Q: What surface does this minibinder cover? The target is 2-oxoacid:ferredoxin oxidoreductase subunit gamma from unclassified Candidatus Omnitrophota.

Target sequence: MTGKIICSGFGGQGIMVMGKFLSYVALEGDKFTTYLPTYGAEVRGGTAHCMVTISDNEIYSPYIAEADAVIVMNEPSMRKFENRIKKEGLLIINKSLVNAKTKRDDLKIVEVPFTDIAAKLGNIKCANTVALGTYFSISSIASKKDIYSVLNKMLAGLRPEIFEVNQKAIEEGFSYDKPR

Starting binder, 73 residues: MEVELEIKDGNEVINFDVEGVEVELEPREKNGKPRAAVFLEKPPDDNYEIEVRIKVDGDVVRVTIRVTDLDEE

Backbone model:
């Protein structure tokens, strides 16, 4: 399998952490991965993004021209990346901050209020973790065992409240998209 | 500029720089099957083309990283 994922949002929304988490989970699952963040003047202008490639096979480029999935945490990111998704690809949208609809009519669209969920959990900064939970639930790219192993490693040594809220955040993201 | 590394075993993180692009290479070995993650960090406002090739050759993972400065014509 090969998965090409772009994560994008405002600076300070933990976009780079999202990409590193994805890459570590891929590595935990015995896959190859590349992580390519994008910085520069555009970060001051509103968006940061990263490109993560995950594969059972050889990887030839970290750059993603056409993604399998895009996670957008704000409206500028949706506008920037909605045309960078393959036909029938996955667009995951932070409904808390994106009021507009994509102009694409050939995508799988998932809208979740990640920021509102994170705020209800007591830490708005974990919205990125909620979004990752949704991505993992839909993509089935990794086992829960590997996801939680990486989450626990990345949260090791942090204050207990930060640890607890991120565990709740990933679980909320994972369960939100399931029928009740 | 191009850098090639060959990883045979171990889990030691390898950090290096190619033309101002910071690279962190994280090898893994599980059940005799080598794996690697390549984390890239580039300087802000620089115009670079980055190529990364990760290839398995038997019990070895070969990682090739090429960085081209696009300010050159």
């Amino acid at each position: 399998m090969t998965g090409k994922i772009i994560c994008s949002g405002f600076g300070g929304q933990g976009i780079m952490v999202m990409g590193k988490f994805l890459s570590y989970v891929a590595l935990e699952g015995d896959k190859f991965t590349t992580y390519l963040p994008t910085y520069g003047a555009e970060v001051r202008g509103g968006t940061a993004h990263c490109m993560v490639t995950i594969s059972d096979n050889e990887i030839y480029s970290p750059y993603i021209a056409e993604a399998d999935a895009v996670i957008v945490m704000n409206e500028p990111s949706m506008r920037k990346f909605e045309n960078r998704i393959k036909k029938e690809g996955l667009l995951i949208i932070n409904k808390s901050l994106v009021n507009a609809k994509t102009k694409r009519d050939d995508l799988k669209i998932v809208e979740v209020p990640f920021t509102d969920i994170a705020a209800k959990l007591g830490n708005i900064k974990c919205a990125n973790t909620v979004a990752l939970g949704t991505y993992f639930s839909i993509s089935s790219i990794a086992s829960k065992k590997d996801i939680y192993s990486v989450l626990n490693k990345m949260l090791a040594g942090l204050r207990p409240e930060i640890f607890e809220v991120n565990q709740k955040a990933i679980e909320e993201g994972f369960s939100y998209d399931k029928p009740r | 500029m191009e850098v090639e590394l060959e990883i045979k075993d171990g889990n030691e993180v390898i950090n290096f720089d190619v033309e101002g692009v910071e690279v962190e290479l994280e090898p893994r070995e599980k059940n005799g099957k080598p794996r690697a993650a390549v984390f890239l960090e580039k300087p802000p406002d620089d115009n670079y083309e980055i190529e990364v090739r990760i290839k398995v050759d038997g019990d070895v993972v070969r990682v090739t990283i090429r960085v081209t400065d696009l300010d050159e014509e």

A: It covers the target's F32–P37 strand, the helix bearing Y24 and L27, and the E58–Y63 loop. Binder strand 4 pairs with that strand, and strand 5 follows the loop. All structures and binding changes here come from a model's predictions, not from measurements.

Q: What does binder K30→R + A36→V do?

A: The predicted effect is positive, making this the parent sequence, the best so far and the base for further substitutions. K30 only rested against target D30, whereas arginine adds salt bridges to target E28 and D30 and a hydrogen bond to E28's backbone. Position 36 keeps its backbone bond to target T33. Charge pairing plausibly helps, though neither substitution is isolated.

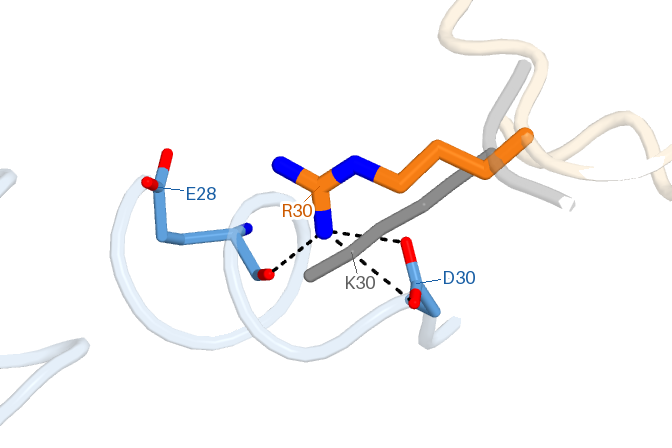
Binder K30→R beside target E28 and D30, with the old side chain gray, the new orange and target residues blue. Here and below, any dashes link polar atoms that lie close in one sampled model; the text goes by what most predictions agree on, which may be fewer bonds.

Q: And V38→G + I54→Y?

A: This is computed to be strongly unfavorable, with no reliable placement of the binder. V38 paired with target T33 and Y35, while I54 lay against target F32 and I59. Glycine may loosen the strand, and tyrosine may be too bulky.

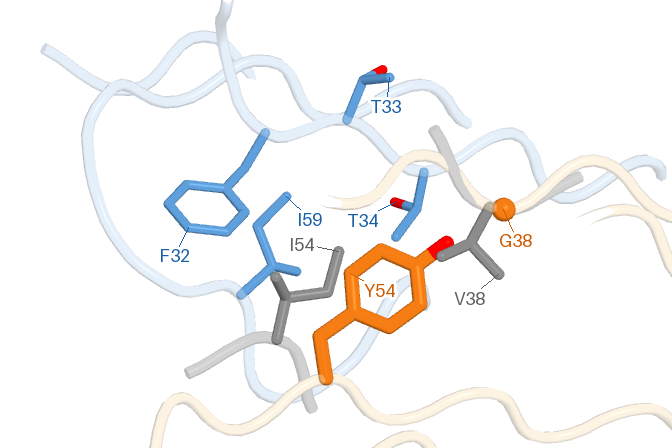
Binder V38→G + I54→Y with target F32, T33, T34 and I59.

Q: What about A37→R + F39→R?

A: The predicted effect is strongly negative, and the pose is uncertain. A37 touched target L27, and F39 nestled among target K20, S23, Y24 and Y35. These largely nonpolar contacts probably suit charged side chains poorly.

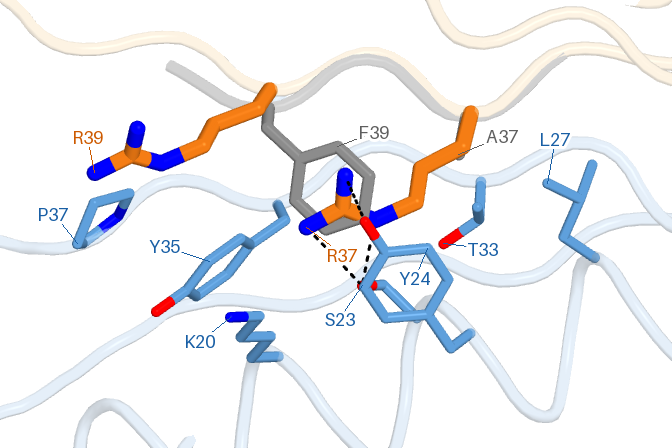
Binder A37→R + F39→R with target K20, Y24, L27 and Y35.

Q: How does E19→D + K42→N fare?

A: It is computed to be neutral, so the parent sequence stays. Both are loop positions: 19 makes no lasting contact, and 42 only grazes target Y39 either way.

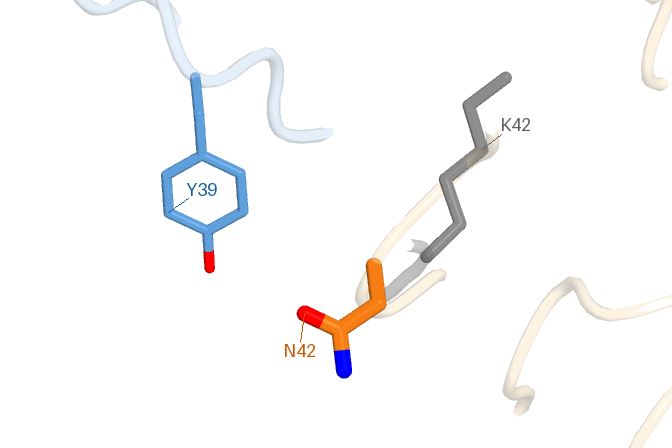
Binder K42→N near target Y39.

Q: And E26→L + R30→A?

A: The predicted effect is negative. Leucine still touches target Y24 but cannot keep the hydrogen bond, and alanine gives up the salt bridges to target E28 and D30. Either polar loss on strand 3 could be responsible.

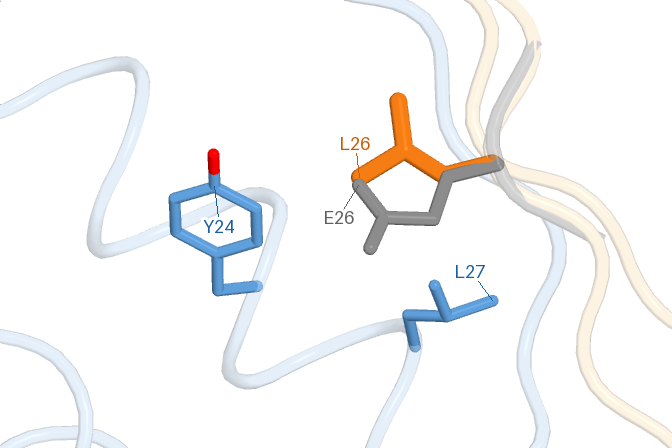
Binder E26→L with target Y24 and L27.

Q: What comes of E26→A + V36→E?

A: The step is computed to be highly unfavorable, leaving no dependable pose. Alanine cannot hydrogen-bond to target Y24 as E26 did. Glutamate may weaken the strand where V36 paired with target T33.

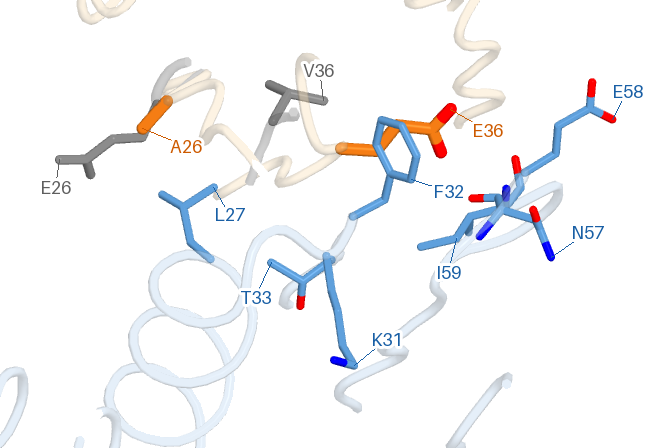
Binder E26→A + V36→E, overlaid on the earlier pose, with target L27, F32, T33 and E58.

Q: And E41→Q + K55→M?

A: The prediction is essentially unchanged, and neither is kept. Glutamine settles against target Y39, which E41 only brushed, and methionine lies against target E58 as lysine did. Neither charge appears essential.

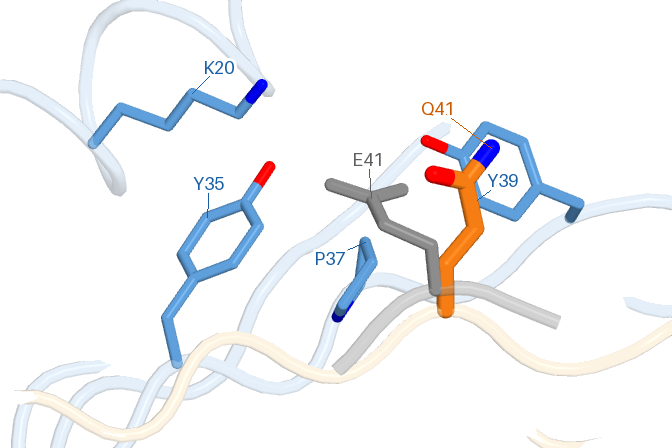
Binder E41→Q with target K20, Y35, P37 and Y39.

Q: What does E26→D + K42→Q do?

A: Its predicted effect is sharply negative, with the binder's placement unresolved. The shorter aspartate may miss E26's hydrogen bond to target Y24, while K42 had only a glancing contact with target Y39. That hardly explains so large a drop.

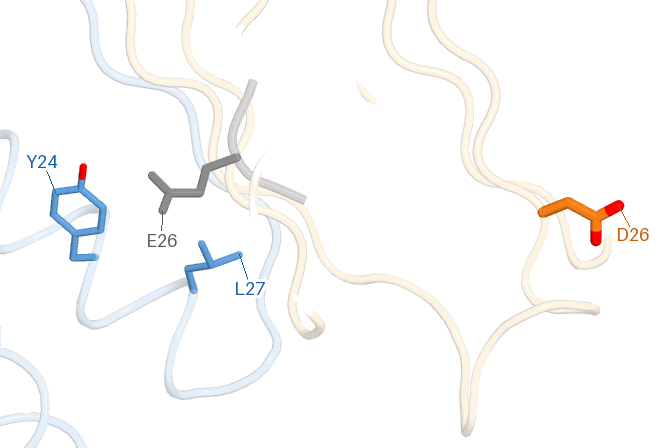
Binder E26→D, overlaid on the earlier pose, with target Y24 and L27.

Q: How about V36→Y + I50→R?

A: This is computed to be very unfavorable, and no trustworthy pose emerges. V36 paired with target T33, and I50 skimmed target L36 and P62. Bulk at 36 or charge near that nonpolar patch could be the cause.

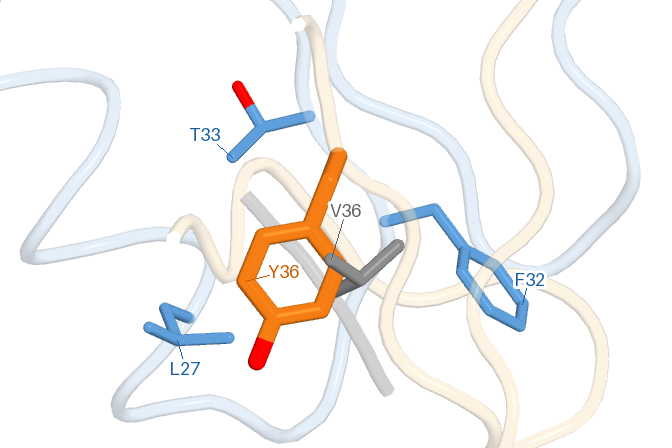
Binder V36→Y, overlaid on the earlier pose, with target L27, F32 and T33.

Q: And E51→L + V52→F?

A: A large negative effect is predicted, without a clear binding mode. E51 scarcely reached the target, but V52 fitted against target T34 and P62 and bonded to target S61's backbone. Phenylalanine may overfill that space.

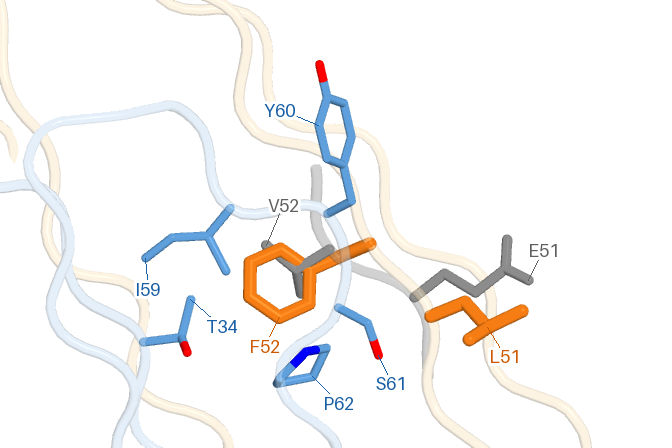
Binder E51→L + V52→F with target T34, S61 and P62.

Q: What happens with L40→R + V52→S?

A: The pair is computed to be strongly unfavorable, and the model cannot settle on a pose. L40 and V52 both touched target P62, with target L36 and T34 alongside. Polar replacements probably undo this hydrophobic cluster.

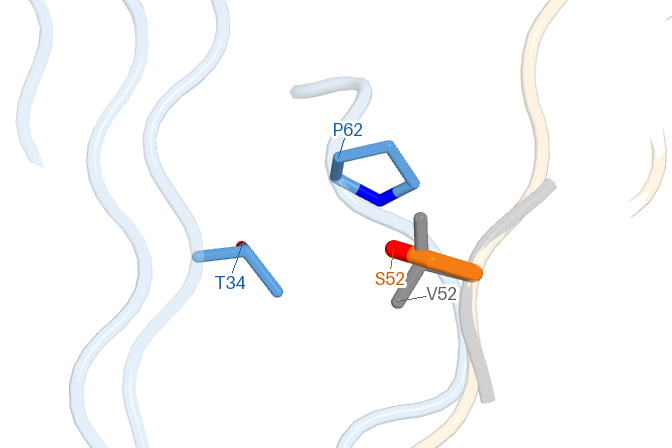
Binder V52→S, overlaid on the earlier pose, with target T34 and P62.

Q: And R53→K + V56→E?

A: The predicted effect is positive, and this becomes the parent sequence. Lysine keeps arginine's contact with target Y60, while glutamate loosens valine's contact with target F32. Elsewhere, binder R28 gains a salt bridge to target D30, and binder E41 rests on target Y39. The benefit may be indirect, since the substituted residues' own contacts don't explain it.

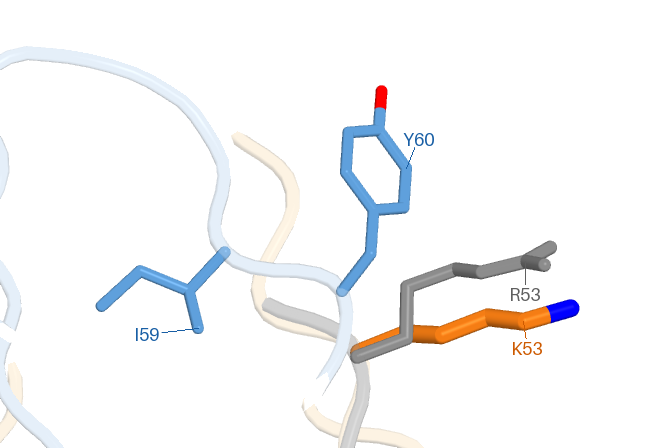
Binder R53→K with target I59 and Y60.

Q: What about R28→V + R35→P?

A: It is computed to be markedly unfavorable. Valine still touches target L27 but loses the salt bridges to target E28 and D30. Proline loses R35's hydrogen bond to target D30's backbone and its contact with target F32, and may distort strand 4.

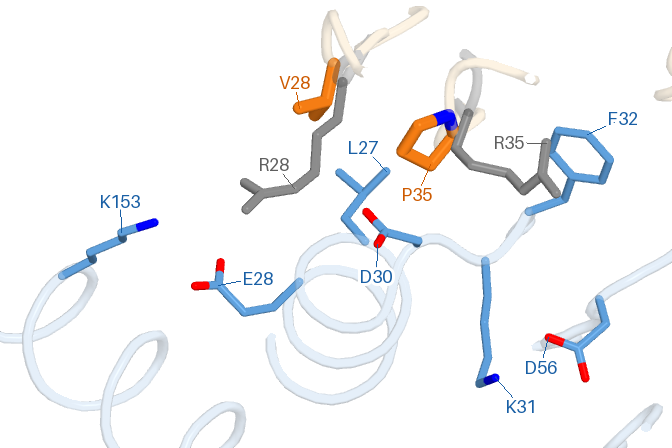
Binder R28→V + R35→P with target L27, E28, D30 and F32.

Q: How does R35→Q + E56→L fare?

A: The predicted effect is strongly negative. Glutamine retains the bond to target D30's backbone but leaves target K31 and F32, and binder R28 loses its bridge to target D30. Leucine, like glutamate, only grazes target F32. Arginine's reach at 35 may matter, though it isn't tested alone.

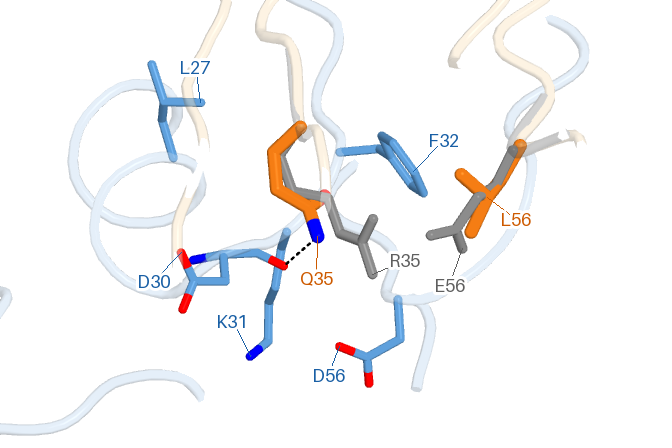
Binder R35→Q + E56→L with target D30, K31 and F32.

Q: And R28→Y + K55→R?

A: This step is computed to be highly unfavorable. Tyrosine lies against target L27 and E28 but cannot form R28's salt bridges, while position 55 still touches target E58. Lost charge at 28 is the likelier cause, despite a new bridge from binder R30 to target D146.

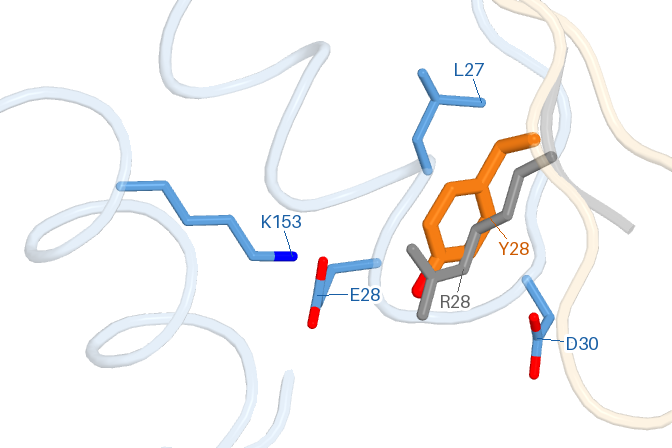
Binder R28→Y with target L27, E28, D30 and K153.

Q: What does E26→D + K42→P do?

A: It is computed to be favorable, giving a new parent sequence. Aspartate keeps contact with target L27 but leaves target Y24. Proline sits against target L36 and P37, where lysine made no lasting contact, and binder E41 gains a hydrogen bond to target Y39. Since E26→D fared badly alongside K42→Q, proline probably supplies the benefit, though the parent sequence also differs.

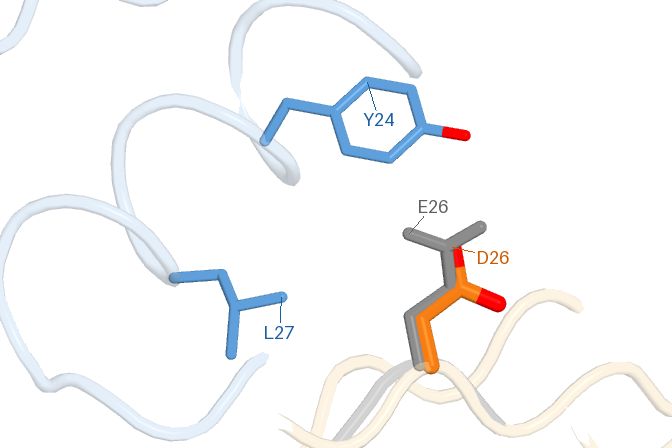
Binder E26→D beside target Y24 and L27.

Q: And D46→V + R62→K?

A: The predicted effect is neutral, so neither is kept. Loop position 46 and strand 6 position 62 lack stable target contacts before and after.

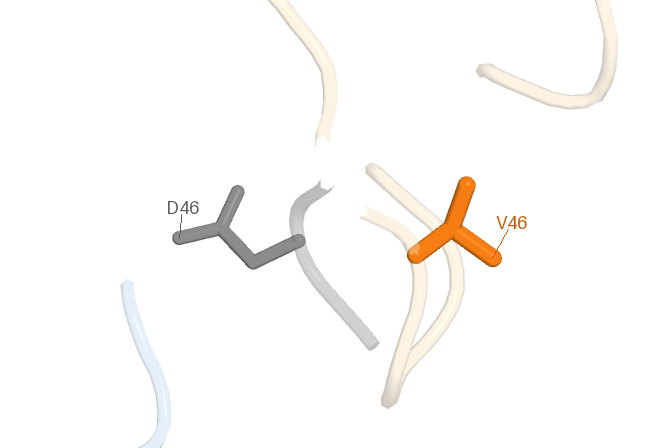
Binder D46→V, with the old binder overlaid on the new pose and no target residue close enough to draw.

Q: Which design is best overall?

A: The one carrying E26→D + K30→R + A36→V + K42→P + R53→K + V56→E. Its interface is confidently modelled and computed to be far more favorable than the starting one.

Final sequence: MEVELEIKDGNEVINFDVEGVEVELDPRERNGKPRVAVFLEPPPDDNYEIEVKIKEDGDVVRVTIRVTDLDEE

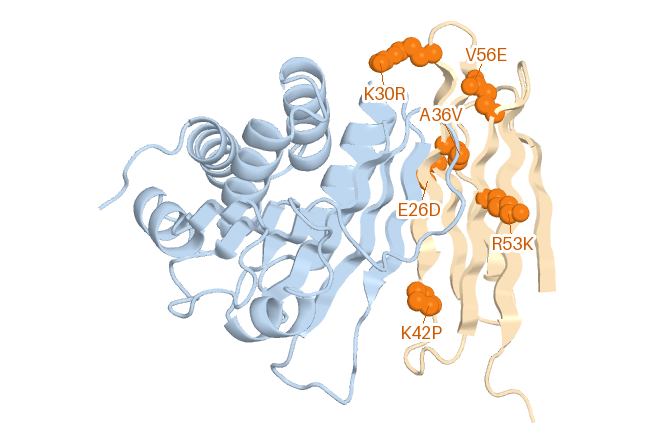
The final complex, with the target pale blue, the binder pale orange and substituted side chains as orange spheres.

Q: What does this target want from a binder?

A: The predictions favor backbone pairing through binder V36, V38 and L40 along the target strand, and V52 and I54 along its loop. They favor nonpolar side chains of fitting size: small at binder 37, aromatic at 39, and aliphatic at 40, 52 and 54. Arginines at binder 28, 30 and 35 suit the acidic patch around target E28 and D30, and proline at binder 42 appears to suit target L36 and P37.

Because substitutions come in pairs, these preferences are inferences. The predictions argue against removing those arginines, or putting glycine, charge or extra bulk into the nonpolar center of the interface.